# Side-chain requirements at a nanobody–PhnA interface

The starting design was a 118-residue nanobody modelled against the PhnA protein of Verrucomicrobiae, with all three CDRs and part of the framework in contact.

Target sequence: MAALQSFGKDLARRAKSKCELCERAGEKLRIFEVPPEQRDPDMGRCLLLCGRCYEQADEPRRFQPGEHWRVLAGMAWSEIPMVQVMAVRLLRRQQDTQAWAREALATLDLEEEMETLVTECV

Starting nanobody: QVQLQESGGGLVQAGGSLRLSCAASGSTPSILASGWYRQAPGKEREFVAAIKRSGSTKYADSVKGRFTISRDNAKNTVYLQMNSLKPEDTAVYYCAVHEGDRPSALYWGQGTQVTVSS

Here is the predicted structure of the unmutated complex.
Amino acid sequence: MAALQSFGKDLARRAKSKCELCERAGEKLRIFEVPPEQRDPDMGRCLLLCGRCYEQADEPRRFQPGEHWRVLAGMAWSEIPMVQVMAVRLLRRQQDTQAWAREALATLDLEEEMETLVTECV
Amino acid sequence: QVQLQESGGGLVQAGGSLRLSCAASGSTPSILASGWYRQAPGKEREFVAAIKRSGSTKYADSVKGRFTISRDNAKNTVYLQMNSLKPEDTAVYYCAVHEGDRPSALYWGQGTQVTVSS
């Protein structure tokens, strides 16, 4: 808990104070650990998310497919590894119901290492 | 909205070269990546090359060492230099832009034909 909060300033700088999934500015951001949880805290496994993205990513059963997530088609090309991981996971949750998600996934040519990271948790 | 205009396709003999261009207009500066895809007759569209905002590039195995993607940010234009062309490179080539801002994140060009004769 305390170790994650020590990342806050560096994460805010990386994120340019925006949600790292939907890029909305001007909202309170929360530190999200990308699953699976790590033994030791690792800033490279953390994202800053707005409340909406945090709640839906944190609890898969509360995930709501739809237009909010269209931005993930672009964020799946993020150079921040854990942004890419979460973007791909959330696109895959929508591919059966959202044609735009299937199209976005079809444009990706994921490296084997990235595919491994994506599939460590669903 | 981003609008994409492709150019540079045509007919070329095997071993030859072509340079494709993709000019983007009407967009915001939130482009995360630009890429080239191709579709041969009777086949699905496949990835060819991409360049990310940082300048980092990636290529399909079938084109590595022969194709080079590049970008001119002042002109909002992405290029695909295709050298050592083979008949199997024959396809319609499509430009795509992956934008990170709302409301839309993926845009396609209309395609340009590349035909490589043996």

Numbering is sequential along each chain, not by an antibody scheme. Binder A33, A50 and H98 gathered around target W77, while CDR2 reached target E79 and D109. CDR3 lay against the helical stretch around target V71, and framework Y37 and W108 met target T107. All structures, and all verdicts on whether a mutation helped, hurt or made no difference, were computed rather than measured.

## The D109 edge and the flanks of the site

The first candidate carried K58→E/G100→N/L106→N. Binder K58 had rested against target D109 and hydrogen-bonded to its backbone, G100 had grazed target E23, V71 and M75, and L106 had packed against target E103 and T107. Once these mutations were in the sequence, predicted affinity was far lower, and no reliable pose emerged. A carboxylate near D109 and the loss of a hydrophobic leucine were both plausible causes.

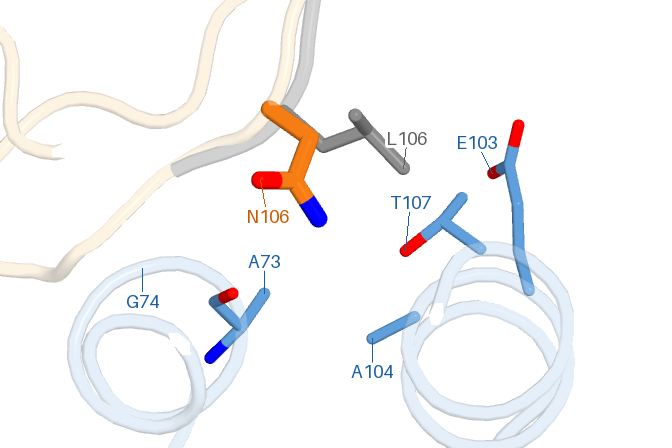
L106→N laid onto the earlier pose near target E103 and T107, with the old side chain gray, the new one orange and target residues blue. Here and below, any dashes link polar atoms that lie close in one sampled model; some don't hold up in repeat predictions, and the text doesn't count them.

K58→Y altered only the lysine that bonded to the target D109 backbone. With tyrosine in place, predicted binding fell steeply, and the complex could not be modelled with confidence. A rigid, neutral ring presumably could not replace a flexible, positive donor beside an acidic residue.

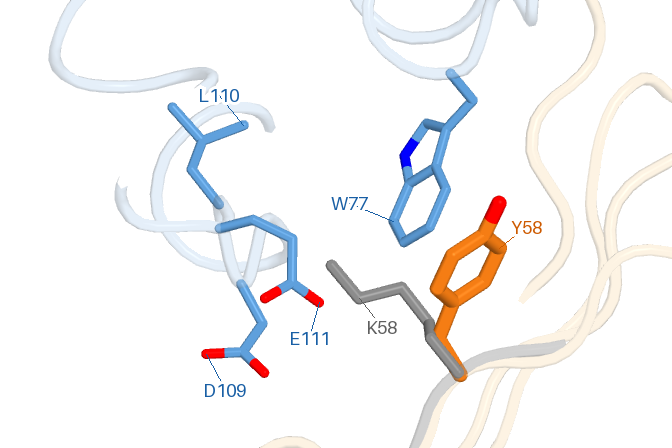
K58→Y laid onto the earlier pose, with target W77, D109 and E111.

S54→Y/R102→K/A105→Y changed a serine hydrogen-bonded to target E79, an arginine near the like-charged target R24, and an alanine against target V71 and A73. Computation gave essentially unaltered binding, and the starting design was retained. Y54 kept the backbone bond to E79, Y105 leaned on target R70, and K102 found no steady partner. Binder R53 gained a salt bridge to target E23 while H98 and L106 lost their packing on target T107, so gains and losses may have cancelled.

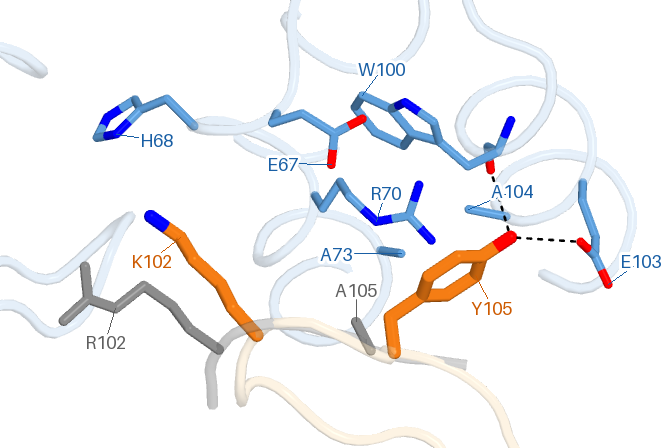
A105→Y and R102→K, with target E67, R70, A73 and E103.

K58→N/H98→Y/A105→N replaced the D109 and V71/A73 contacts together with a histidine that packed against target W77 and T107 and hydrogen-bonded to W77. Once they were introduced, expected affinity was much lower, with no dependable pose. Losing K58 might have sufficed, so tyrosine at 98 could not be judged separately.

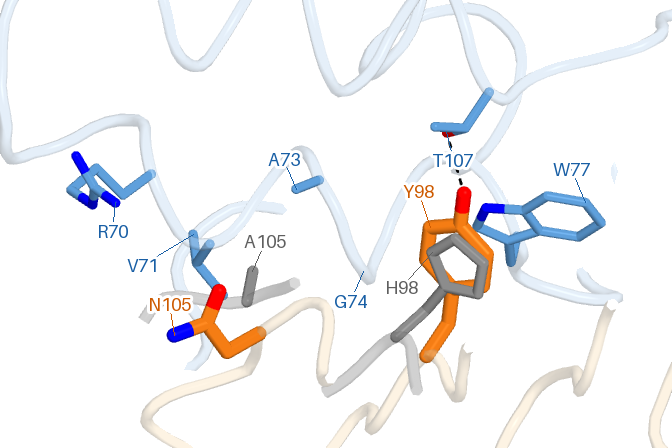
H98→Y and A105→N, with target V71, A73, W77 and T107.

## Around W77 and the adjoining helix

A50→L/G100→T enlarged the alanine against target W77 and the glycine that skimmed target E23, V71 and M75. With both in place, modelled binding dropped sharply and no convincing pose remained. Either branched side chain might have crowded the interface.

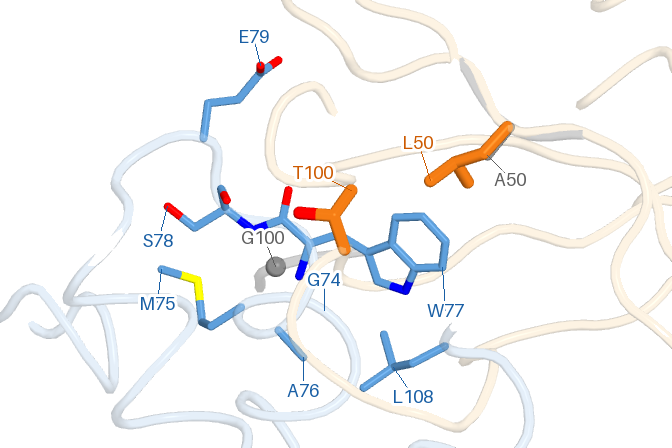
G100→T and A50→L laid onto the earlier pose, with target M75, W77 and E79.

A105→G removed the methyl group that lay against target V71 and A73. The computed result was weaker binding, and the mutation was set aside. Glycine only brushed target R70 and A73, and binder S54 lost its backbone bond to target E79. Packing had apparently been surrendered without adequate compensation.

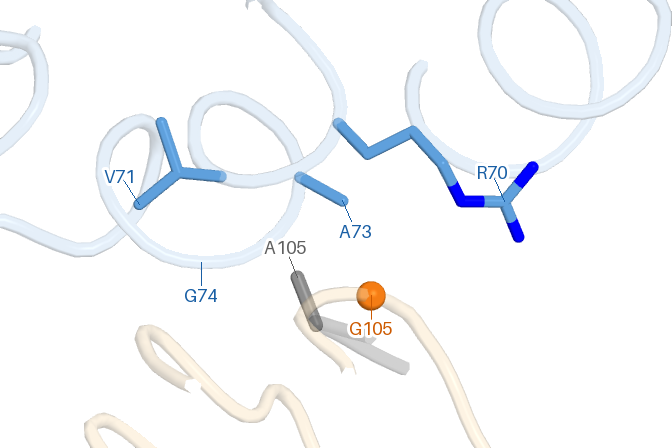
A105→G, with target R70, V71, A73 and G74.

H98→F exchanged the histidine that touched target W77 and T107 and bonded to the tryptophan. Once phenylalanine was in the sequence, predicted affinity was higher, and this became the working design. F98 packed against both residues without the hydrogen bond, although binder L106 lost its packing on T107. The site seemed to value a nonpolar aromatic face, which is easier to bury than an imidazole, above that bond.

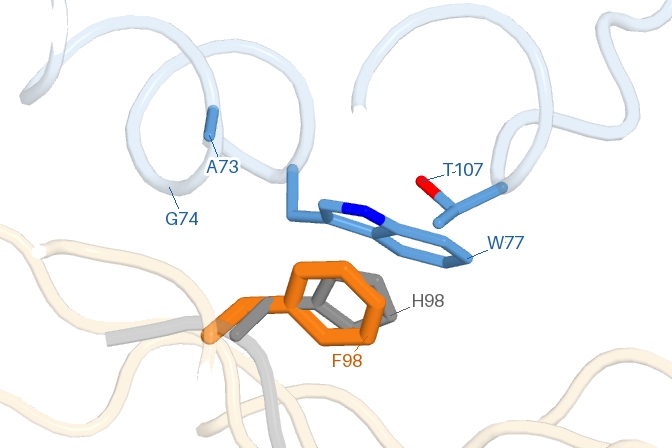
H98→F, with target A73, G74, W77 and T107.

## The E79 and E23 loops

K52→F/G100→A replaced a lysine lying against target E79 and the glycine in light contact with target C22, E23, V71 and M75. With this pair in place, predicted binding fell heavily, and no trustworthy pose was found. Phenylalanine would suit an acidic neighbor less well than lysine, though the alanine could also have contributed.

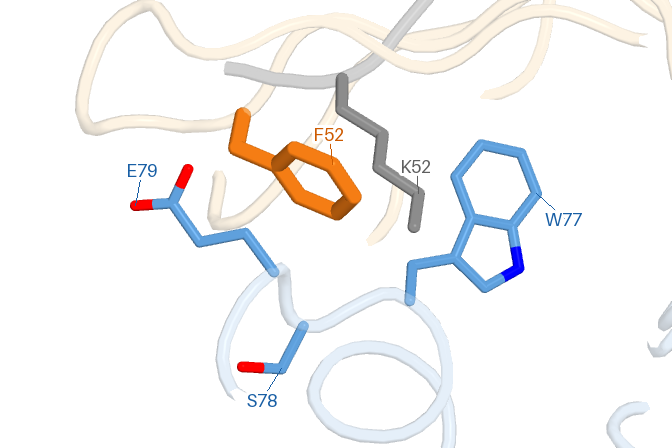
K52→F, with target W77, S78 and E79.

K52→R/F98→A/G100→N altered the same two positions along with the ring against target W77 and T107. Binding was computed to be far weaker, and the pose was unresolved. Because arginine preserved the charge at 52, the missing ring or the larger residue at 100 seemed the likelier cause.

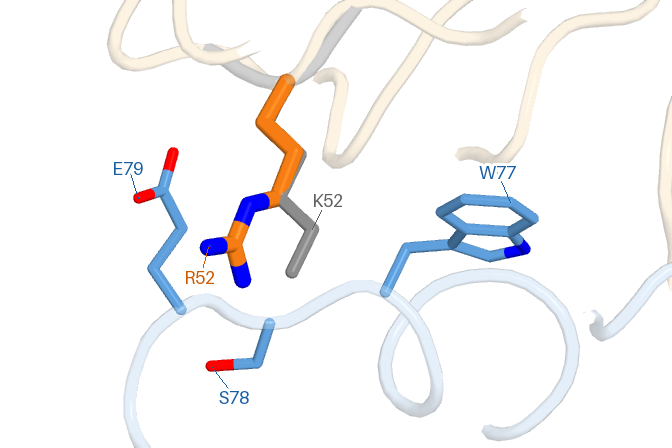
K52→R laid onto the earlier pose, with target W77, S78 and E79.

S30→R/R53→E changed two peripheral residues, in slight contact with target E23 and E79 respectively. Once both were present, expected affinity was higher, and the pair joined F98 in the working design. R30 formed a salt bridge with E23, while E53 remained at the fringe of E79. The new charge pair offered the readiest explanation, but neither mutation was tested alone.

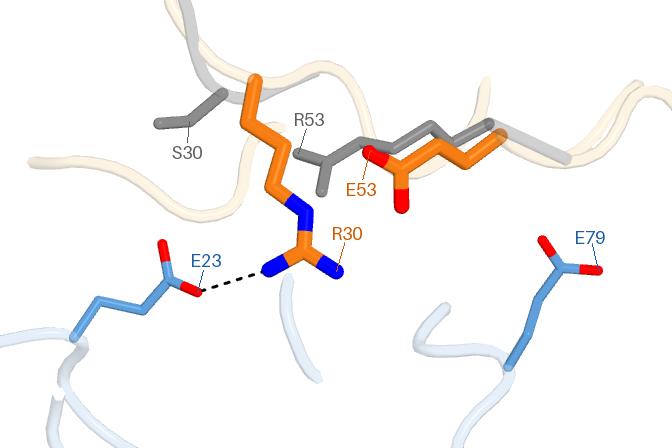
S30→R and R53→E, with target E23 and E79.

## CDR3 along the R70–G74 stretch

G100→S/A105→S placed hydroxyls on the glycine near target E23, V71 and M75 and on the alanine against V71. With them in place, modelled binding stayed level, and they were not adopted. S100 hydrogen-bonded to E23 and S105 to the target backbone at R70, V71 and G74, while binder L32 lost its packing on G74. The new bonds may only have repaid the cost of taking the hydroxyls out of water. Position 100 evidently could accept a small side chain.

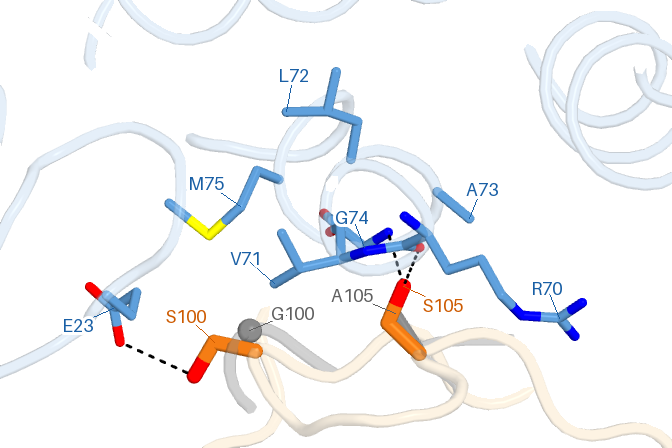
A105→S and G100→S, with target E23, R70, V71 and G74.

E99→A/P103→A/A105→G trimmed CDR3. Binder E99 had lightly touched target V71, G74 and M75, P103 had grazed target R70, and A105 had packed against V71. Computation indicated tighter binding, and all three mutations entered the working design. The new alanines remained marginal contacts, but G105 made backbone-to-backbone hydrogen bonds with target R70 and G74. Binder R102 gained packing on target C22, and F47 lost it on target D109. Since A105→G alone had been unfavorable earlier, its value seemed to depend on context: removing proline and glutamate may have let the loop settle against the helix.

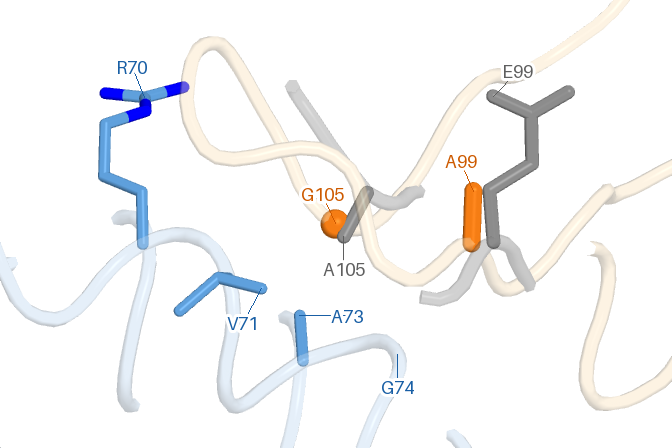
A105→G and E99→A, with target R70, V71, A73 and G74.

G105→L put a bulky side chain on the residue bonded to the backbone of target R70 and G74. Once leucine was there, predicted affinity was far lower. L105 packed against R70, but the backbone bonds disappeared and binder K52 lost its packing on target W77. Even a new salt bridge between binder K58 and target D109 did not compensate. Leucine probably prevented the close approach on which this version of the loop relied.

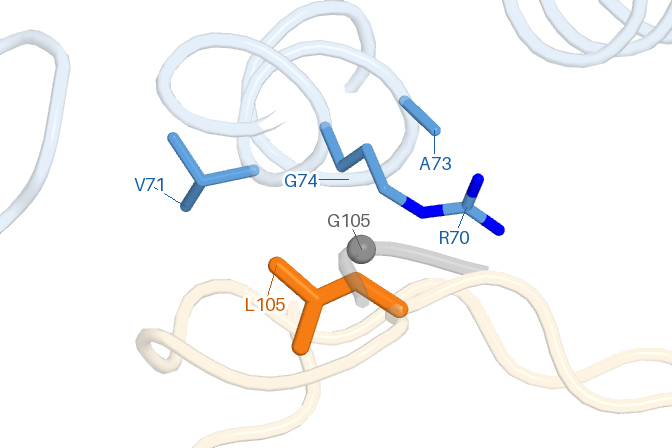
G105→L, with target R70, V71, A73 and G74.

## The M75–E79 surface

L32→F enlarged a CDR1 residue packed against target G74, M75, W77 and S78. With phenylalanine in place, predicted binding held roughly steady, and leucine was kept. F32 retained these contacts except G74, while binder R30 lost its bridge to target E23 and lay near the like-charged target K16. The contacts did not explain the level result, which cautioned against treating that bridge as essential.

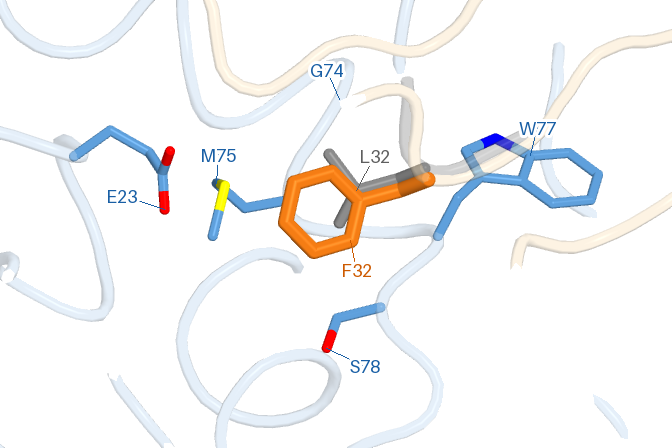
L32→F, with target E23, M75, W77 and S78.

L32→F/S54→Q/F98→V combined that mutation with changes to the serine bonded to target E79 and the ring against target W77 and T107. Much weaker binding was computed. The pose shifted: F32 packed only on target G74 and M75, Q54 rested on E79 without hydrogen bonds, and V98 met target A73 and W77 but not T107. Binder G105 also lost its bond to target R70. As L32→F alone had been tolerated, the smaller residue at 98 or the lost bonds at 54 probably mattered more.

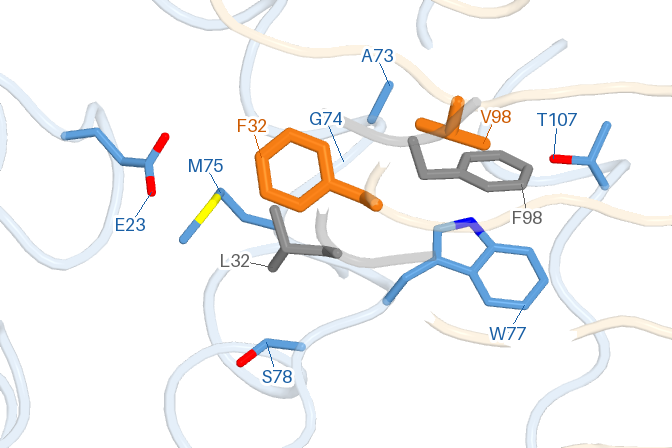
L32→F and F98→V, with target G74, M75, W77 and T107.

K52→P/S54→G/F98→R replaced the lysine against target W77 and E79, the serine bonded to E79, and the ring against W77 and T107. Once these were in the sequence, expected affinity was far lower, and no credible pose was obtained. Proline and glycine could have distorted CDR2, while arginine brought charge to a site that had favored a nonpolar ring.

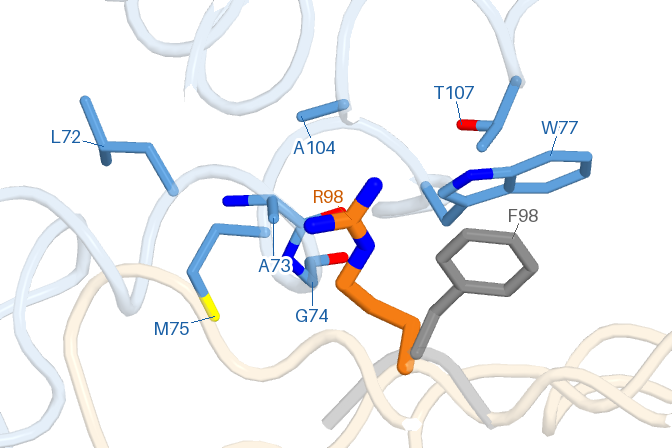
F98→R laid onto the earlier pose, with target A73, G74, W77 and T107.

## What the target wants from a binder

The best design carried S30→R/R53→E/H98→F/E99→A/P103→A/A105→G. It was predicted to bind far better than the start, through a confidently modelled interface.

Final nanobody: QVQLQESGGGLVQAGGSLRLSCAASGSTPRILASGWYRQAPGKEREFVAAIKESGSTKYADSVKGRFTISRDNAKNTVYLQMNSLKPEDTAVYYCAVFAGDRASGLYWGQGTQVTVSS

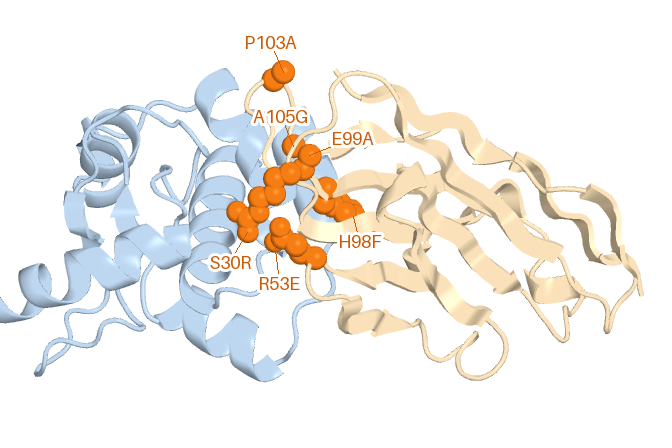
The whole final complex, with the target pale blue, the binder pale orange and side chains that differ from the start as orange spheres.

The predictions favored a nonpolar center around target W77, with phenylalanine at binder 98 spanning W77 and T107, and leucine or phenylalanine at 32. Binder A33 and A50 completed this center, and Y37 and W108 held target T107 and E103, although none of these was varied alone. Around it, the predictions favored positive or hydrogen-bonding partners for acidic target residues: K58 at D109, K52 and S54 at E79 and, less certainly, R30 at E23. Along the R70–G74 stretch they favored close backbone contact through G105, in a loop that also carried A99 and A103.

The clearest changes to avoid were tyrosine at 58 and leucine at 105 in the trimmed loop. Every candidate that replaced K58, K52 or F98, or put anything but glycine or serine at 100, also had much weaker predicted binding, though most combined several mutations and could not fix the blame on one.